The binder covers a largely helical surface of Protein THEM6, where leucines lie among charged side chains.

Target sequence: MDTSIQSFIVCPHDCDINLHLTNARYFSFMDLGRTLHMAESGLLRLTLKHRWKLIASAQEIAYLRELPPFHRFQLHTTLLGWDNKYCYFEQRFERDGRLYSLGHSRVAIVGSGKVLDPGRVMGMLDPDCQASELPAQIKAWKQMLSVKRQVLSRD

The starting minibinder, of 89 residues: GPMAAEKEYDGIPVLIIIDLEEYELTLIARKNANFDSQKKVLKQFGFDPEEIDEVEKGPRIYIDPDFELIVTVAQTADGLTATVRPEPN

A model of the two together, with the target as the first chain:
């Protein structure tokens, strides 16, 4: 799976009162990184053709080191794989070869009011495409999200 | 609103603008001394090589046969620009 890399500079308006990149701005960069990954892979063009919607249905991030203003960082976005309903991305905030934050995004592709099977969508781009087994971290995250869904159920 | 980012391809800055509400993608291979490199980068993005090679004769408009998307390629003040969108509903 190909990795898309973007370089950004932390601007003062991206920072909180402690002069570090605010937590909310991480999610904005993650949205941009996933969209650029899709543009490079051809998935974005397919989305434009069919007028699909791309919905980040869940995201998580672990913060390891703070990014101060005027520092350049790289966002690495990788499509880890998919199940029959969602695509899973890993997004790494790195600087000077060190990991500053590690995030994951779960994305649904919605067309005509229905969640599309990502395996069929990826097959439209590459008929030889096969899903890799999802990493253990994603399997654990899926389990946690499943428990959360059960708690929210009124049945 | 539209999302924008810049990334280098073969040393050429490419500005990528994405509007998911209007379903539009714009790529701008930024102006530099090497026009052939701008053309090469857009071709690597999958734009029609013959249409790109003809851009010096004026703006090009064509239908991408693989995705049935309207493509416009033109030289602009910002660089060699390609815009992609579906046909209007």
């Amino acid at each position: 799976m190909d990795t898309s890399i973007q370089s950004f500079i932390v601007c003062p308006h991206d920072c909180d009162i402690n002069l570090h990149l605010t937590n909310a701005r991480y999610f904005s960069f993650m949205d941009l990184g996933r969209t650029l990954h899709m543009a490079e892979s051809g998935l974005l063009r397919l989305t434009l053709k069919h007028r699909w919607k791309l919905i980040a249905s869940a995201q998580e991030i672990a913060y390891l080191r703070e990014l101060p203003p005027f520092h350049r960082f790289q966002l690495h976005t990788t499509l880890l794989g998919w199940d029959n309903k969602y695509c899973y991305f890993e997004q790494r905030f790195e600087r000077d070869g060190r990991l500053y934050s590690l995030g994951h995004s779960r994305v649904a592709i919605v067309g005509s009011g229905k969640v599309l099977d990502p395996g069929r969508v990826m097959g439209m781009l590459d008929p030889d495409c096969q899903a890799s087994e999802l990493p253990a971290q994603i399997k654990a995250w899926k389990q946690m999200l499943s428990v959360k869904r059960q708690v929210l159920s009124r049945d | 609103g539209p999302m924008a980012a810049e990334k280098e391809y073969d040393g050429i800055p490419v500005l990528i603008i994405i509007d998911l509400e209007e379903y539009e993608l714009t790529l701008i291979a930024r102006k530099n001394a090497n026009f052939d490199s701008q053309k090469k980068v857009l071709k690597q993005f999958g734009f029609d090589p013959e249409e790109i090679d003809e851009v010096e004769k004026g703006p090009r408009i064509y239908i991408d046969p693989d995705f049935e998307l309207i493509v416009t390629v033109a030289q602009t003040a910002d660089g060699l620009t390609a815009t992609v969108r579906p046909e209007p509903n």

All structures and binding outcomes here are computed predictions, not measurements. Each mutant is compared with its parent, the best design so far, and its changes are carried forward only if it becomes the new parent.

## Mutant 1

Problem: The binder's loop residue Phe67 rests against target Arg45, Leu46 and Leu125. What does F67K do?

Solution: The mutant is predicted to bind more weakly. Lys67 finds no lasting partner. Binder Gly46 and Asp66 gain contacts with target Arg45 and Lys49 respectively, but these apparently cannot replace the lost hydrophobic packing.

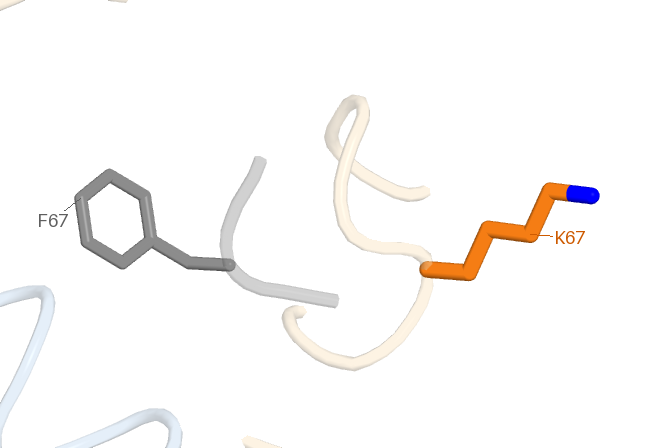
F67K, with the old binder overlaid on the new pose: old side chain gray, new orange, and no target residue (blue in close-ups) near enough to draw. Only one of the repeated predictions is pictured each time, with dashes for its possible hydrogen bonds; the text goes by what most predictions agree on, which may be fewer bonds.

## Mutant 2

Problem: Glu24, on the binder's third strand, only grazes target Leu48. Does the charge reversal E24R matter?

Solution: Predicted binding is essentially unchanged. Arg24 is just as peripheral, which probably explains why either charge is tolerated.

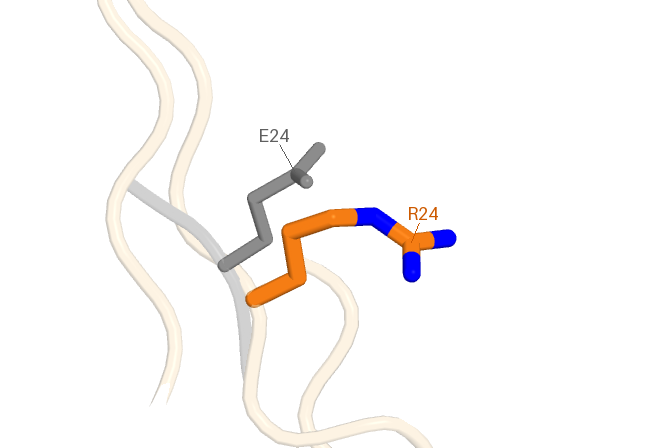
E24R, with no target residue near enough to draw.

## Mutant 3

Problem: Binder Leu20, in a loop, brushes target Leu44, while Glu68, on the fifth strand, brushes target Lys49. What follows from L20R with E68M?

Solution: The pair is predicted to diminish binding sharply, and no reliable bound structure emerges. Arginine may be ill suited beside a hydrophobic leucine, but neither change is tested alone.

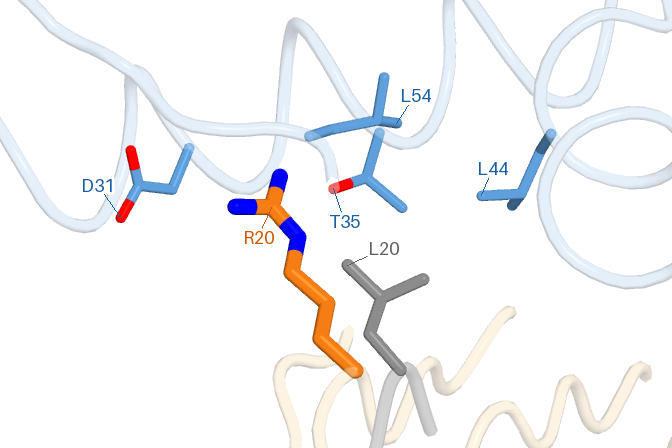
L20R with target Asp31, Thr35, Leu44 and Leu54.

## Mutant 4

Problem: On the binder's first strand, Ala4 grazes target Leu32, while Lys7 hydrogen-bonds to the backbone of target Ile5 and forms a salt bridge with target Glu40. How do A4G and K7M fare together?

Solution: The mutant is predicted to bind about as well as the parent. Gly4 stays marginal, and Met7 lies against target Gln6 and Leu36. Binder Tyr9 loses its hydrogen bond to target Glu40, while binder Tyr23 gains packing against target Trp52. New packing may offset the lost polar bonds.

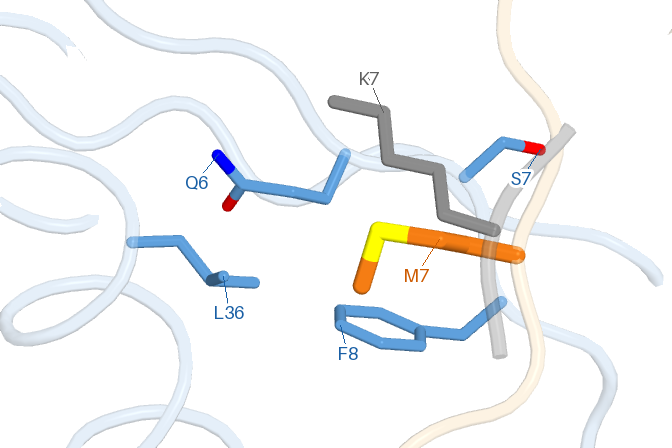
K7M, overlaid on the new pose, with target Gln6, Ser7, Phe8 and Leu36.

## Mutant 5

Problem: Tyr23, on the binder's third strand, contacts target Leu48 and Arg51 and hydrogen-bonds to the backbone of target Arg51 and Trp52. Binder Gly46, in a loop, has no consistent partner. What do Y23W and G46S do?

Solution: Together they are predicted to boost binding, and this mutant becomes the parent. Trp23 gives up the hydrogen bonds but spreads across target Leu48, Arg51 and Trp52, while Ser46 just reaches target Arg45. The broader ring or the altered loop could be responsible.

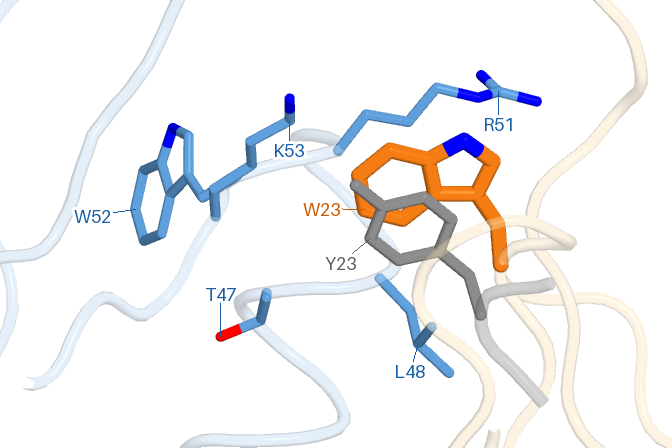
Y23W with target Thr47, Leu48, Arg51, Trp52 and Lys53.

## Mutant 6

Problem: The binder's loop residue Pro86 sits against target Arg51. What is the effect of P86Y?

Solution: This mutant is predicted to bind far more weakly, and it cannot be placed on the target with confidence. Tyrosine may be too bulky here, or the loop may need proline's rigidity.

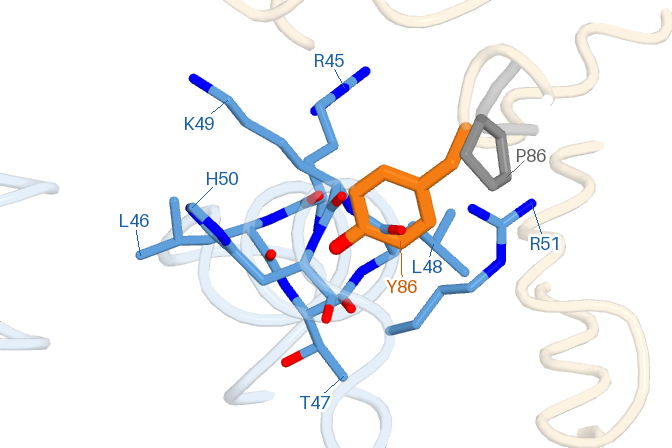
P86Y, laid onto the parent's pose, with target Arg45 through Arg51.

## Mutant 7

Problem: Phe45, in the binder's helix, hydrogen-bonds through its backbone to target Arg45. How does F45M fare?

Solution: Predicted binding holds steady. Met45 keeps the bond, presumably because a backbone contact does not require the ring.

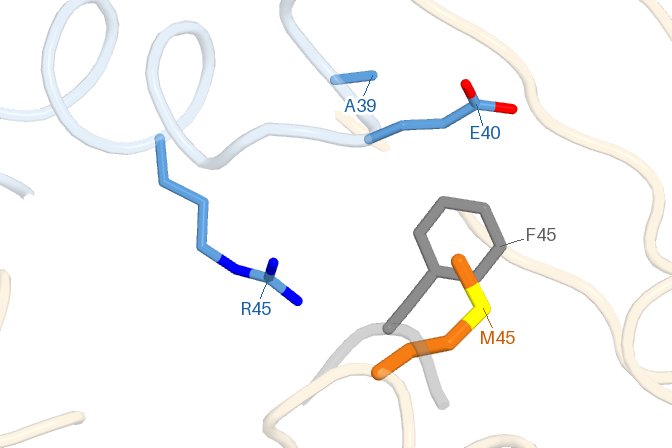
F45M with target Ala39, Glu40 and Arg45.

## Mutant 8

Problem: Ala5, on the binder's first strand, touches target Leu36, and binder Phe67 lies against target Arg45, Leu46 and Leu125. What happens with A5E and F67Y?

Solution: The changes are predicted to diminish binding greatly, leaving no dependable pose. Each brings a polar group toward target leucines, where shedding water is likely to be costly, so either or both could be the cause.

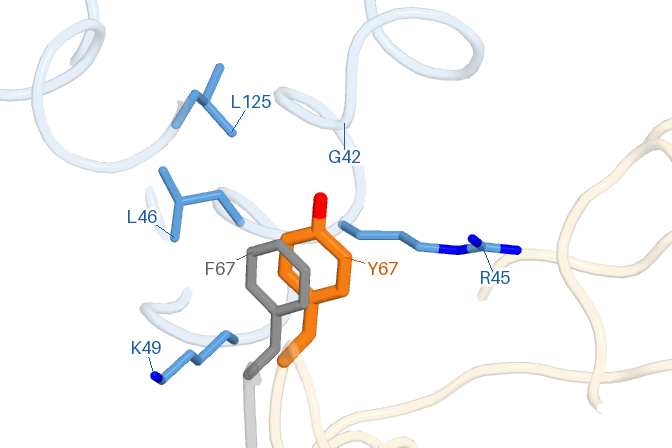
F67Y with target Gly42, Arg45, Leu46, Lys49 and Leu125.

## Mutant 9

Problem: Binder Trp23 covers target Leu48, Arg51 and Trp52. What does W23G do?

Solution: The glycine mutant is predicted to bind much more weakly, and its placement is uncertain. Removing the side chain probably strips away an important packing surface, and glycine may also loosen the strand.

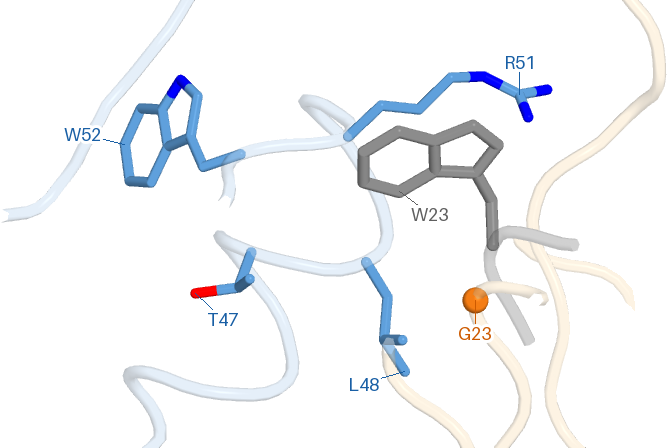
W23G with target Thr47, Leu48, Arg51 and Trp52.

## Mutant 10

Problem: The methyl group of binder Ala5 meets target Leu36. What comes of A5I?

Solution: The mutant is predicted to bind more tightly and becomes the parent. Binder Ile5 reaches target Leu32 and Thr35 as well as Leu36, suggesting that a larger hydrophobic side chain fits this helix face more fully.

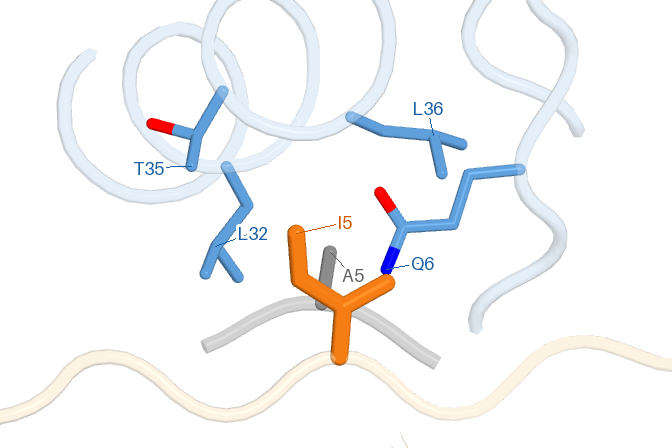
A5I with target Gln6, Leu32, Thr35 and Leu36.

## Mutant 11

Problem: Gln44, in the binder's helix, makes no persistent contact with the target. Does Q44K alter binding?

Solution: Little difference is predicted. Lys44 also lacks a regular partner, so its charge probably has little to act on.

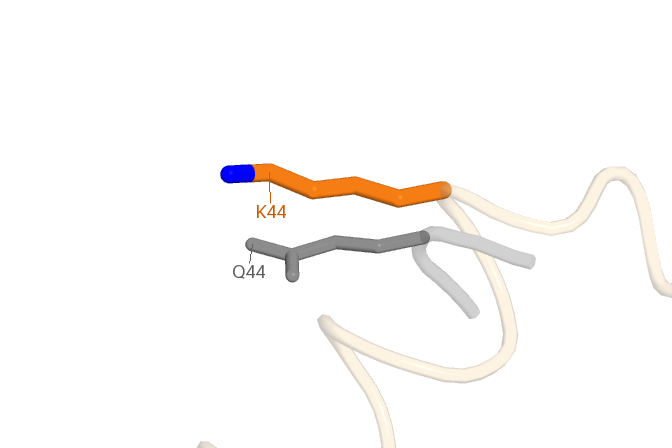
Q44K, with no target residue near enough to draw.

## Mutant 12

Problem: Leu25, on the binder's third strand, presses against target Leu44. How does L25M compare?

Solution: The change is predicted to boost binding and is carried forward in a new parent. Met25 meets the same leucine, so the contacts do not explain the gain, although a flexible, unbranched chain may settle in more comfortably.

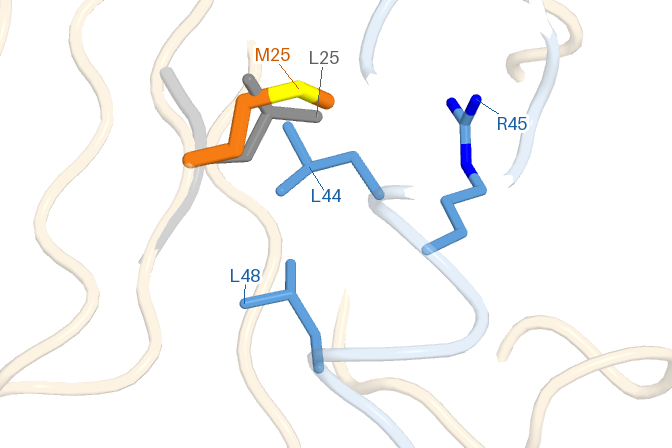
L25M with target Leu44, Arg45 and Leu48.

## Mutant 13

Problem: In this parent, binder Trp23 contacts target Leu48, Arg51, Trp52 and Lys53. What does the reversion W23Y do?

Solution: Binding is predicted to stay about level, and the parent keeps Trp23. Tyr23 rests on target Leu48 and Arg51 and hydrogen-bonds to the latter's backbone, perhaps compensating for its smaller ring. Either aromatic seems to serve, which cautions against crediting tryptophan alone for mutant 5.

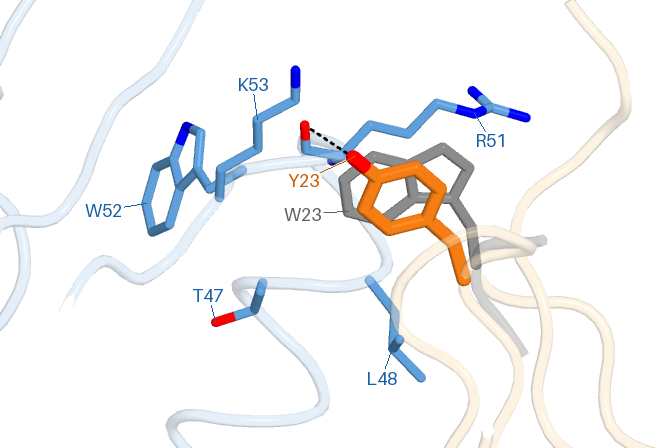
W23Y with target Thr47, Leu48, Arg51, Trp52 and Lys53.

## Mutant 14

Problem: The binder's loop residue Ser46 lightly touches target Arg45. What follows from S46I?

Solution: The mutant is predicted to bind more weakly. Ile46 makes the same glancing contact, while binder Val84 loses its packing against target Leu48. A bulky, branched residue may distort the loop, though the local contacts offer no explanation.

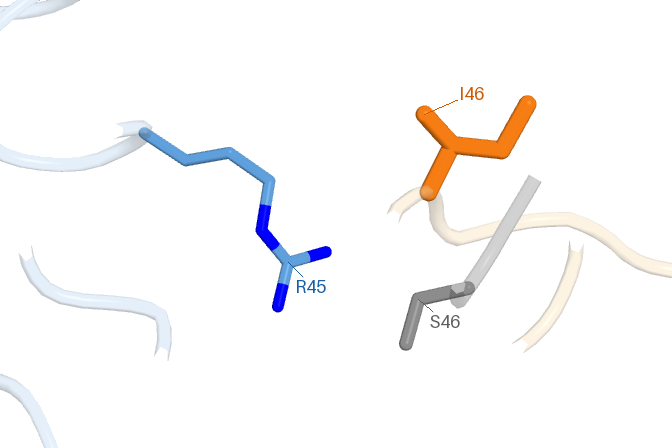
S46I with target Arg45.

## Mutant 15

Problem: Binder Phe45 engages target Arg45 through a backbone hydrogen bond. What is the effect of F45W?

Solution: Tryptophan is predicted to boost binding, and this mutant becomes the parent. Trp45 keeps the bond and adds packing against target Ala39 and Glu40, likely because it reaches further than phenylalanine or methionine. That seems to outweigh the packing lost between binder Lys7 and target Leu36, and between binder Val84 and target Leu48.

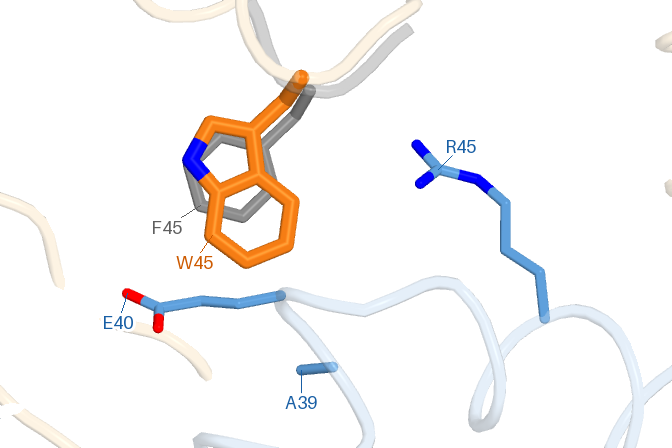
F45W with target Ala39, Glu40 and Arg45.

## Mutant 16

Problem: Tyr9, on the binder's first strand, leans on and hydrogen-bonds to target Glu40. Leu69, on its fifth strand, contacts target Arg45, Leu48 and Lys49. What do Y9R and L69E do together?

Solution: They are predicted to diminish binding severely, with no trustworthy pose to inspect. The new charges look complementary to the target, but Leu69 probably relies on the hydrocarbon stems of arginine and lysine, which glutamate would cover poorly. Losing Tyr9 could matter as much.

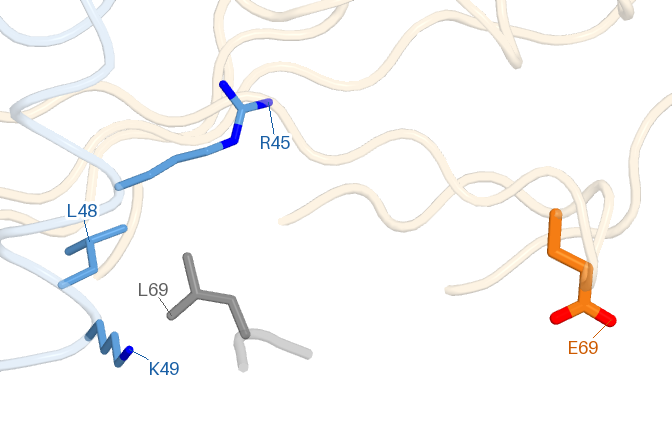
L69E, laid onto the parent's pose, with target Arg45, Leu48 and Lys49.

## What the target wants

The best design overall is mutant 15, which carries A5I, Y23W, L25M, F45W and G46S. It has a confidently modelled interface and is predicted to bind far more tightly than the starting design.

Final sequence: GPMAIEKEYDGIPVLIIIDLEEWEMTLIARKNANFDSQKKVLKQWSFDPEEIDEVEKGPRIYIDPDFELIVTVAQTADGLTATVRPEPN

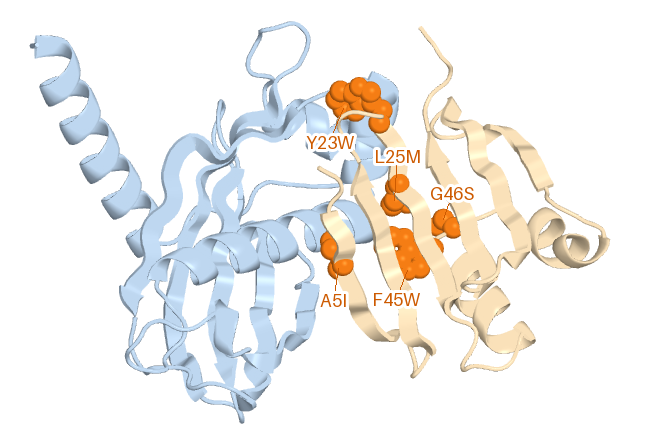
The final complex, with the target pale blue, the binder pale orange and the side chains that differ from the start as orange spheres.

The predictions favor hydrophobic coverage of the target's helical surface. On the binder, that means isoleucine at position 5 against target Thr35 and Leu36, methionine at 25 against target Leu44, and tryptophan at 45 against target Ala39 and Glu40. They also favor tryptophan or tyrosine at 23 over target Leu48 and Arg51, phenylalanine at 67 beside target Leu46 and Leu125, proline at 86, and a small residue such as serine at 46.

Binder Tyr9, Leu20 and Leu69 seem worth keeping, though the evidence comes only from paired changes, whereas positions 24 and 44 tolerate a positive charge. The predictions argue against removing the ring at 23, adding bulk at 46 or 86, and replacing hydrophobic contacts with charges, even where an opposite charge lies nearby on the target.